Substitutions in a minibinder against the phosphocarrier protein HPr

The target is bacterial HPr: MITKQVYVNIKTGLHARPASYFVDVASKFVSDINISFSGVTVNAKSIIGVLSLSVGEGDQVTLVVDGPDEEEALDALEKILSGEDGLLDNQVG

The starting binder, 87 residues long, is: SLGREMIASFKETIAAMIEAAKKEIKSKKIIRMTKNTGAEDIREFKNFVAKVSGIKSYATKLAKLRAEKAKLLVKFMRTIEKLAKLQ

A model of the two together, with the target as the first chain:
Amino acid sequence: MITKQVYVNIKTGLHARPASYFVDVASKFVSDINISFSGVTVNAKSIIGVLSLSVGEGDQVTLVVDGPDEEEALDALEKILSGEDGLLDNQVG
Amino acid sequence: SLGREMIASFKETIAAMIEAAKKEIKSKKIIRMTKNTGAEDIREFKNFVAKVSGIKSYATKLAKLRAEKAKLLVKFMRTIEKLAKLQ
Repeated sequence: MITKQVYVNIKTGLHARPASYFVDVASKFVSDINISFSGVTVNAKSIIGVLSLSVGEGDQVTLVVDGPDEEEALDALEKILSGEDGLLDNQVG
Repeated sequence: SLGREMIASFKETIAAMIEAAKKEIKSKKIIRMTKNTGAEDIREFKNFVAKVSGIKSYATKLAKLRAEKAKLLVKFMRTIEKLAKLQ
């Protein structure tokens, strides 16, 4: 199990297309993945859950990843949140 | 103003949650959403924004607005889950 605090560097925050992409990537991993913000924890594989966090640019979230692919999952999701994933370059917003 | 920005943010999030749920509802053929879905939640948040408008500390007001926003969005998520039967 890995727990890590990540600053969000996505212009629109974790809304709309960034949230959908984040959830799609999270869903490809076997590990259990949770994301927390402001005392609320949701399943990172749930688009409605992730949207409910209402995470904005500059906010700090906590990722909790537990499973056989936890290191790969954390790395992928951290890159998305930090703005280092090139596939988010097509985001509106 | 902070209140207007928070209301705009809340409305945008409600709209995004509705759109995501519509995609899942269509695949399961469960359609229980109307034009008024989320309106009560938006009205409740607007009322809370008005309630805390007199707070002078920006940091205190922001903290209260963020906490209420989170509470109401989780409540709305539960409503959406019932309507869409998300498992």

The binder lays its first and third helices against the HPr helix carrying Ile47, Ile48, Leu51 and Ser52. From binder helix 1, Ala16 and Met17 meet target Leu51, Met17 also reaches Ser52, and Ala20 rests on Ile47. From helix 3, Leu73, Met77 and Ile80 cover target Ser52 and Ile48. At the polar edge, binder Lys69 hydrogen-bonds to target Ser54, and binder Arg66 forms a salt bridge with target Asp59.

All structures and outcomes here are computed predictions, so experiments might show something different. Each round modifies the template, meaning the best design so far, and is judged against it.

1. The binder takes two substitutions, alanine 16 to serine and lysine 69 to alanine. Ala16 lies against target Leu51, and Lys69 hydrogen-bonds to target Ser54. Predicted affinity is lower, and the variant cannot be placed reliably on HPr. A hydroxyl beside a leucine and the removal of a hydrogen-bond donor could each be costly, but this pair does not separate them.

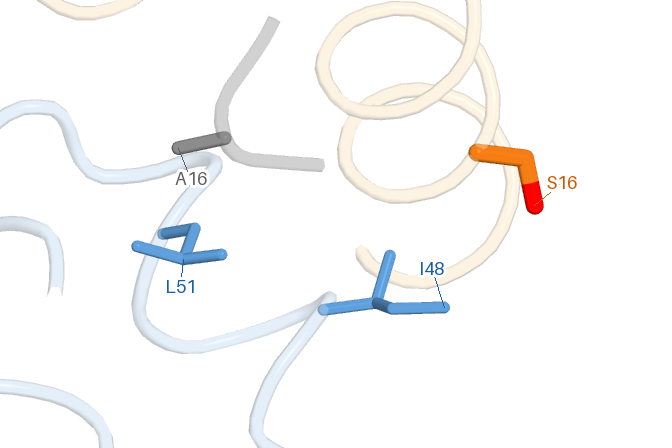
Alanine 16 to serine, overlaid on the earlier pose near target Ile48 and Leu51, with the old side chain gray, the new one orange and target residues blue. Here and below, any dashes link polar atoms that lie close in one sampled model; only those that persist from model to model count as bonds in the text.

2. Threonine 13 to methionine in helix 1 comes with leucine 86 to tyrosine at the end of helix 3. Thr13 only grazes target His15, Leu51 and Ser54, as Leu86 does Ile48. The pair underperforms in silico and gives no dependable binding geometry. Both side chains grow, so crowding at the rim is one possibility.

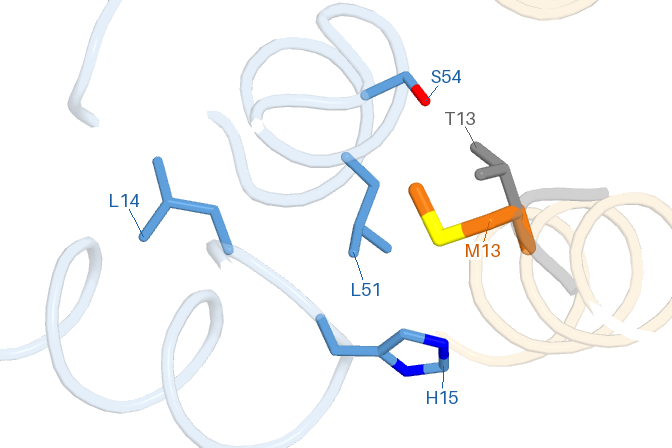
Threonine 13 to methionine, with target Leu14, His15, Leu51 and Ser54.

3. Lysine 71 to glutamate reverses a charge on helix 3, at a position with no stable contact to HPr. The calculation disfavors it, and the binder's placement becomes uncertain. Contacts do not explain this, though an altered charge balance along the helix might.

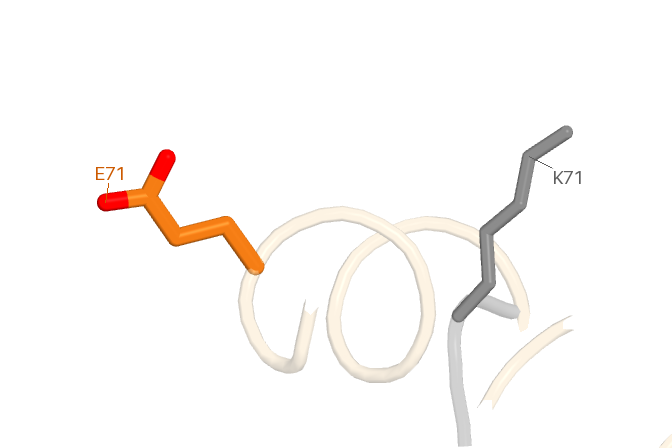
Lysine 71 to glutamate, overlaid on the earlier pose, with no target residue near enough to draw.

4. This round combines threonine 13 to glutamine with leucine 73 to glutamine. Thr13 is at the fringe of the site, whereas Leu73 sits directly on target Ser52. The variant has lower predicted affinity and no trustworthy pose. An amide may be hard to satisfy where leucine supplied a nonpolar surface, although position 13 could also contribute.

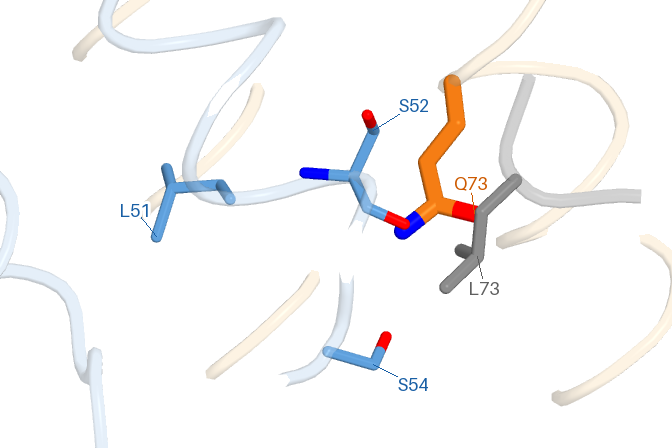
Leucine 73 to glutamine, with target Leu51, Ser52 and Ser54.

5. Leucine 86 to tyrosine now appears alone, replacing a side chain that brushes target Ile48. Predicted affinity is essentially unchanged, and the starting design remains the template. Tyr86 makes no lasting contact with HPr. Its neutrality suggests that the loss in round 2 comes from binder Met13, alone or in combination.

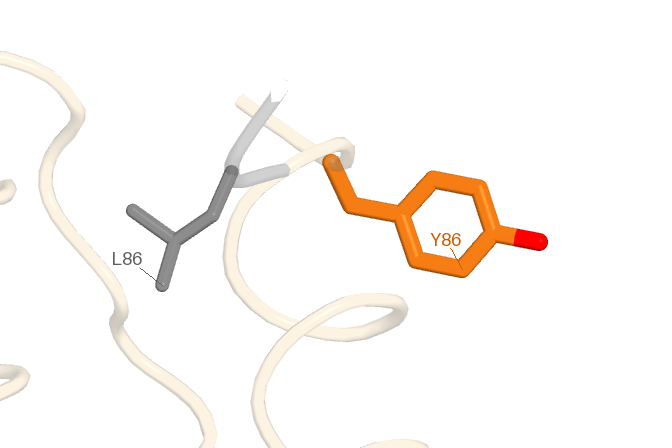
Leucine 86 to tyrosine, with the old binder overlaid on the new pose and no target residue within drawing range.

6. Helix 3 receives methionine 77 to lysine and lysine 82 to glutamate. Met77 covers target Ile48 and Ser52, while Lys82 has no regular partner on HPr. This variant outperforms the starting design in silico and becomes the template. Lys77 keeps both contacts and adds target Gly49, and Glu82 stays off the interface. Binder Ala16 leaves target Leu51, and Lys69 loses its packing against target Ser54 while keeping the hydrogen bond. Lysine's methylenes can plausibly do methionine's job with the amine left solvated, but neither substitution can be credited alone.

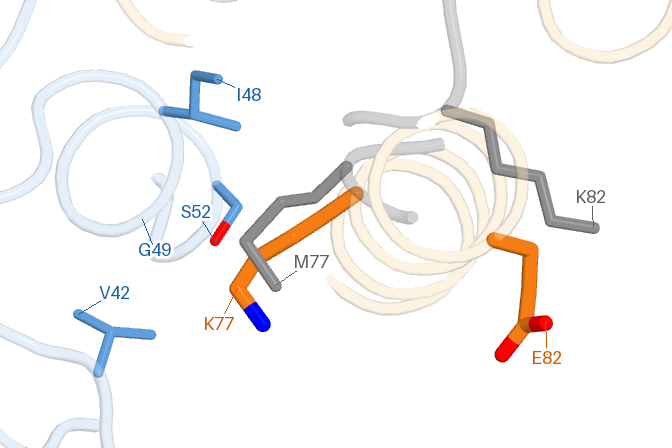
Methionine 77 to lysine and lysine 82 to glutamate, with target Val42, Ile48, Gly49 and Ser52.

7. Glutamate 24 to valine is paired with leucine 73 to tyrosine. Glu24, in helix 1, hydrogen-bonds to the backbone of target Ile47 and lies against Ile47 and Ile48; Leu73 covers target Ser52. Predicted affinity is far lower, and no convincing complex emerges. Valine's side chain cannot make that hydrogen bond, and tyrosine may fit poorly in leucine's place, so either could be responsible.

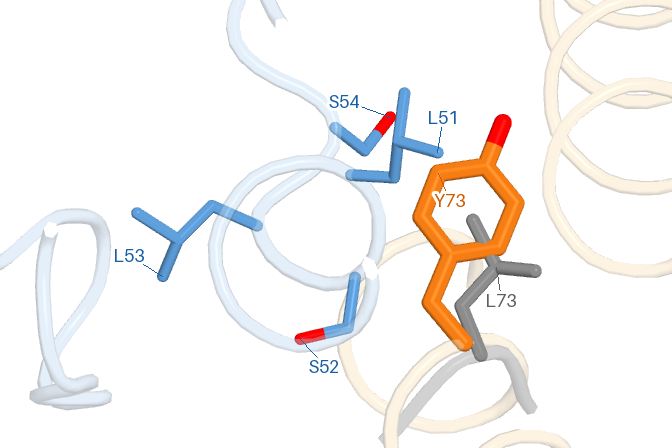
Leucine 73 to tyrosine, with target Leu51, Ser52, Leu53 and Ser54.

8. Methionine 17 to leucine changes a helix 1 residue resting on target Leu51. The calculation strongly disfavors it and finds no reliable pose. Since both residues are hydrophobic, shape is the likely issue: methionine's flexible, unbranched chain can probably reach where a shorter, forked one cannot.

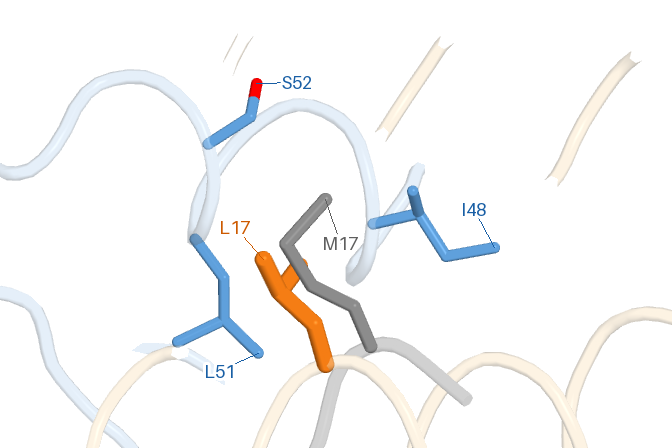
Methionine 17 to leucine, with target Ile48, Leu51 and Ser52.

9. Methionine 17 to tryptophan and leucine 73 to arginine replace the binder's contacts with target Leu51 and Ser52, respectively. The variant underperforms by a wide margin in silico, with its position on HPr unresolved. A rigid indole and a charged guanidinium could each disrupt close packing against the target helix, and their effects cannot be told apart here.

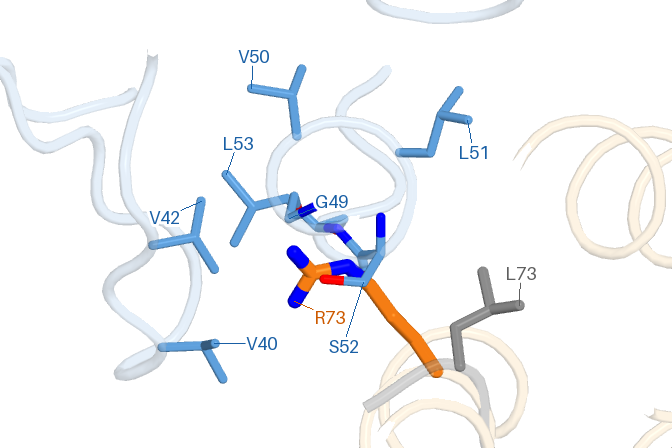
Leucine 73 to arginine, overlaid on the earlier pose, with target Val40, Val42 and Gly49 through Leu53.

10. Alanine 15 to lysine adds a charge to helix 1 where the old residue has no persistent contact with HPr. The calculation rates the two designs about equally, and the template is kept. Lys15 finds no steady partner either, presumably because it extends into solvent.

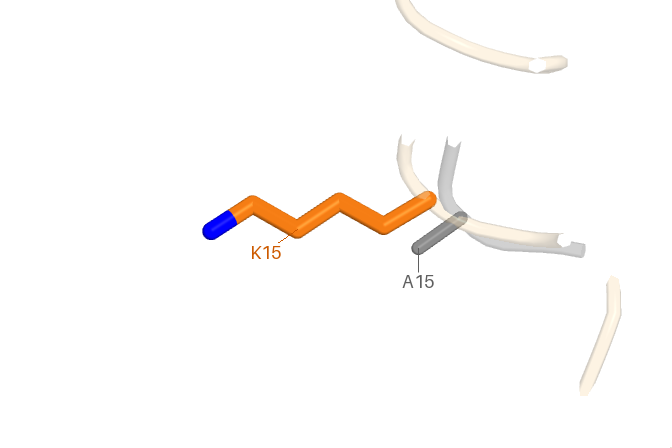
Alanine 15 to lysine, with no target residue close enough to show.

11. Further along helix 1, alanine 20 to lysine replaces a methyl group that touches target Ile47. Predicted affinity is much lower, and the binder has no well-defined placement. The same exchange is tolerated at position 15, so the likely difference is that position 20 faces the target, with little room for a long, charged chain.

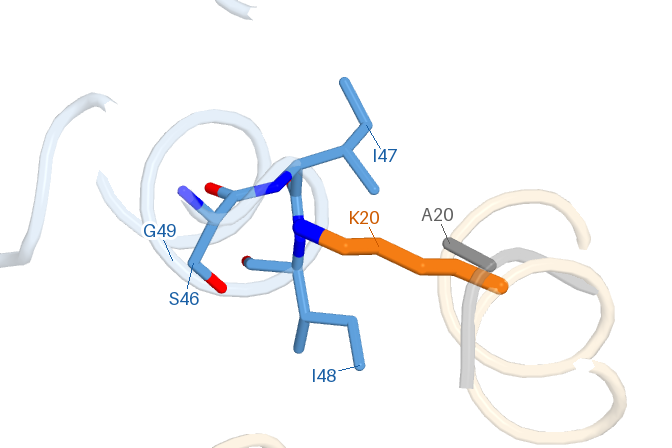
Alanine 20 to lysine, overlaid on the earlier pose, with target Ser46, Ile47, Ile48 and Gly49.

12. Methionine 17 to isoleucine comes with valine 74 to serine. Met17 meets target Leu51, and Val74, on helix 3, meets target Val40. The pair is heavily disfavored by the calculation and yields no credible pose. Branched isoleucine may share leucine's difficulty at position 17, but serine also gives up a hydrophobic surface, so the cause remains open.

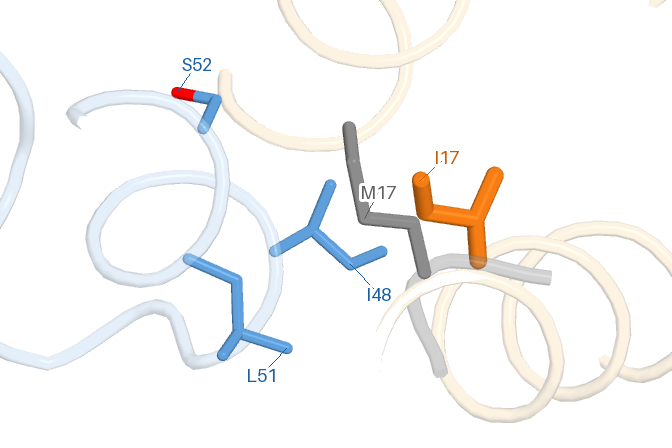
Methionine 17 to isoleucine, with target Ile48, Leu51 and Ser52.

13. Lysine 69 to histidine alters the binder's hydrogen-bond partner for target Ser54. The variant underperforms in silico. His69 still makes the bond, but binder Leu73 loses contact with target Ser52, and Ile80 with target Ile48. Accommodating the shorter, stiffer side chain may shift helix 3 at the expense of packing further along.

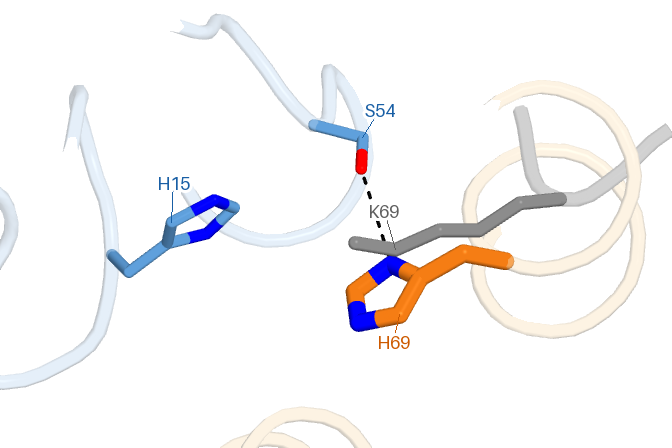
Lysine 69 to histidine, with target His15 and Ser54.

14. Alanine 70 to methionine lengthens a helix 3 residue that scarcely reaches target Ser52. Predicted affinity is far higher, and this becomes the template. Met70 lies against target Phe37, Ser38, Val40 and Leu53, a largely hydrophobic patch where the helix meets the neighbouring strands. Its flexible, nonpolar chain probably fills space that alanine leaves empty.

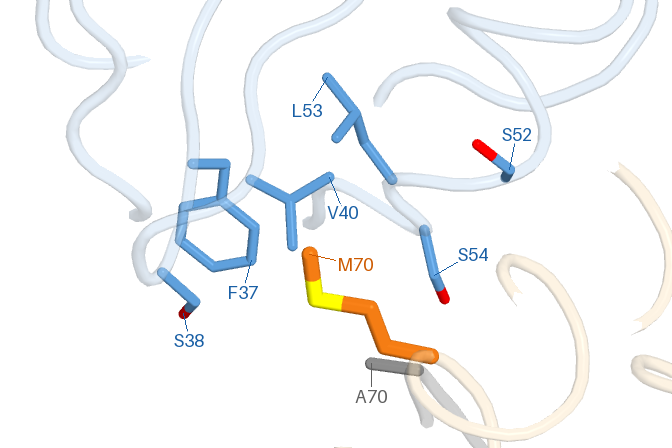
Alanine 70 to methionine, with target Phe37, Ser38, Val40 and Ser52 through Ser54.

15. Leucine 73 to valine shortens the side chain over target Ser52. The calculation strongly disfavors the substitution. Val73 still touches Ser52, but binder Arg66 and Lys69 lose their hydrogen bonds to target Ser54, and Met70 leaves target Ser38. Leucine seems to set the spacing of helix 3 against HPr so that its neighbours can reach their partners. Valine's weaker helix propensity may add to the cost.

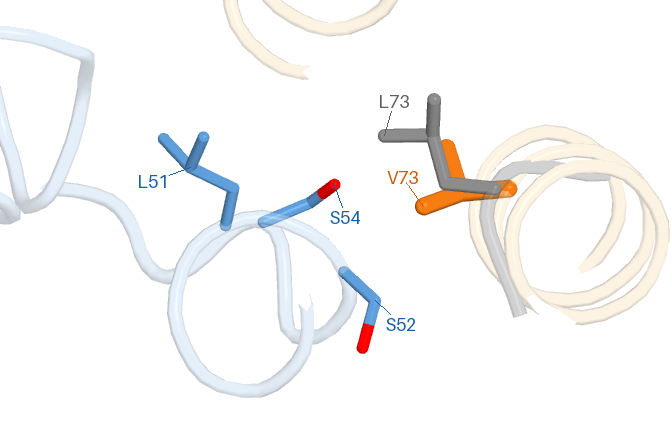
Leucine 73 to valine, with target Leu51, Ser52 and Ser54.

16. Threonine 34 to isoleucine falls in helix 2, at a position without stable contact to HPr. The variant outperforms the template in silico and replaces it. Ile34 also stays off the target, yet binder Ala20 moves from target Ile47 to Ile48, Val74 re-establishes contact with target Val40, and Lys77 gains target Val42. The effect appears indirect, perhaps through adjusted packing among the binder's helices.

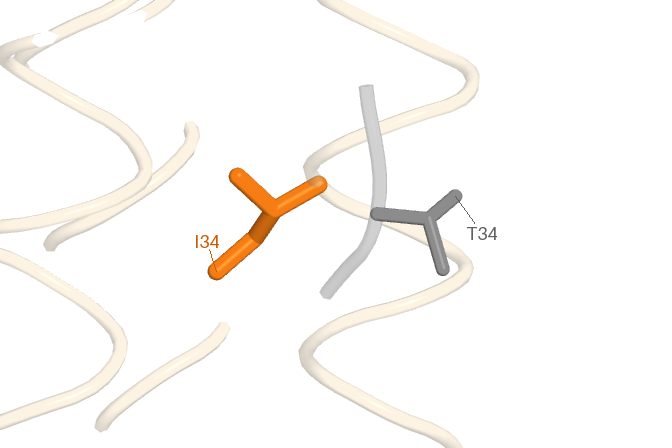
Threonine 34 to isoleucine, with the old binder overlaid on the new pose and no target residue near enough to draw.

17. Alanine 21 to leucine enlarges a helix 1 residue that lightly brushes target Ile48. Predicted affinity drops steeply. Leu21 does settle against Ile48, but binder Ala20 loses that same partner and Lys77 loses target Val42. The added bulk probably props the surfaces apart, making its own contact at the expense of others.

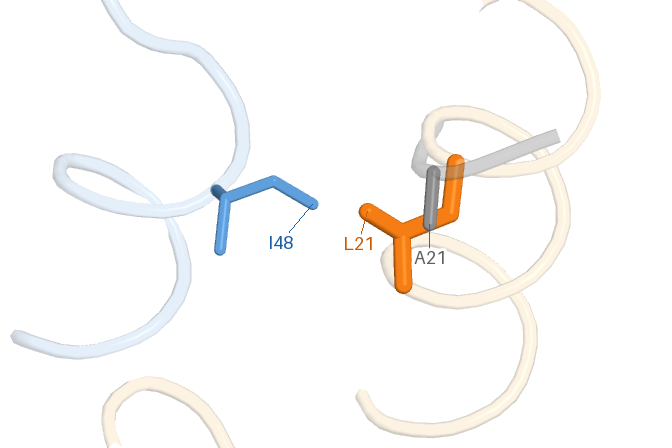
Alanine 21 to leucine, with target Ile48.

18. Alanine 8 to glutamate changes a residue early in helix 1 that has no regular contact with HPr. The variant performs about the same in silico and is not carried forward. Glu8 remains off the interface, while binder Glu12 gains a hydrogen bond to target His15. Such a peripheral bond may be worth little because water competes for both partners.

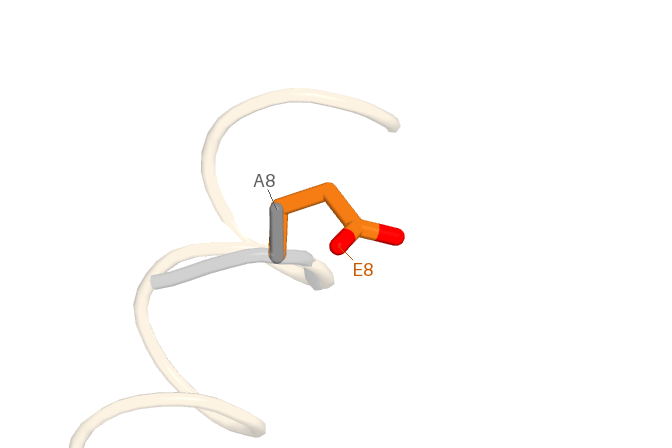
Alanine 8 to glutamate, with no target residue within drawing range.

19. Lysine 69 to tyrosine replaces a side chain that, in this template, only skims target Ser54. The calculation disfavors it by a large margin. Tyr69 presses against Ser54, but binder Arg66 loses its hydrogen bond to that residue's backbone, Val74 leaves target Ser52, and Lys77 leaves target Val42. As with histidine, a ring here appears to disturb the seating of helix 3.

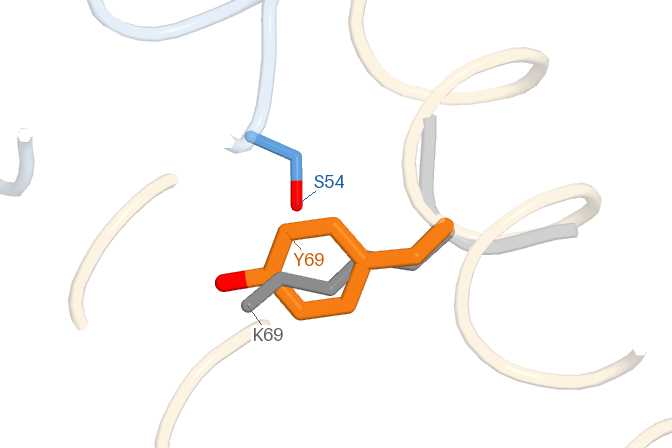
Lysine 69 to tyrosine, with target Ser54.

The best design is the template from round 16: SLGREMIASFKETIAAMIEAAKKEIKSKKIIRMIKNTGAEDIREFKNFVAKVSGIKSYATKLAKLRAEKMKLLVKFKRTIEELAKLQ

It carries threonine 34 to isoleucine, alanine 70 to methionine, methionine 77 to lysine and lysine 82 to glutamate. Its predicted affinity is far higher than that of the starting design, and its interface is modelled with confidence.

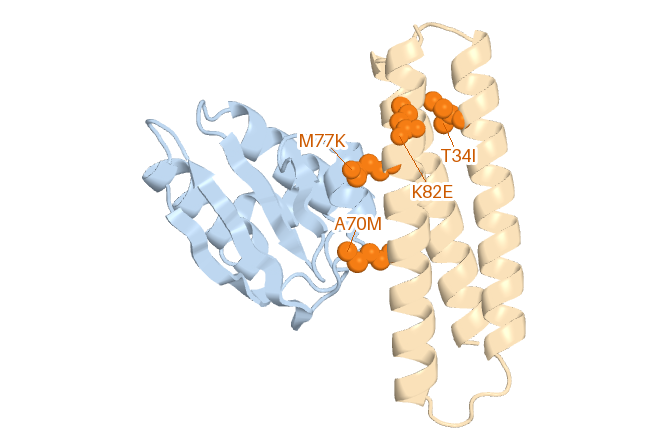
The final complex, with HPr pale blue, the binder pale orange and side chains that differ from the start as orange spheres.

For this target, the predictions favor a binder that fits closely over the HPr helix from Ile47 to Leu53 and reaches the adjoining patch at Phe37 and Val40. Binder helix 3 carries most of the interface. A long, flexible, nonpolar Met70 occupies that patch, Leu73 covers target Ser52, and Val74 spans target Val40 and Ser52. Binder Lys77 lies across target Val42, Ile48, Gly49 and Ser52, with Ile80 also covering Ile48. At the polar edge, binder Arg66 engages target Asp59 and the Ser54 backbone, though neither Arg66 nor Ile80 is tested by substitution. On helix 1, the calculation favors unbranched Met17 against target Leu51 and small alanines at 20 and 21 beside target Ile48. Away from the interface, it prefers isoleucine to threonine at binder position 34.

The predictions argue against branching at binder position 17, bulk at 20 or 21, rings at 69 and glutamate at 71. Every variant replacing Leu73 is also disfavored, although only valine is tested alone. Above all, a new contact is favored only when the surrounding packing largely survives it.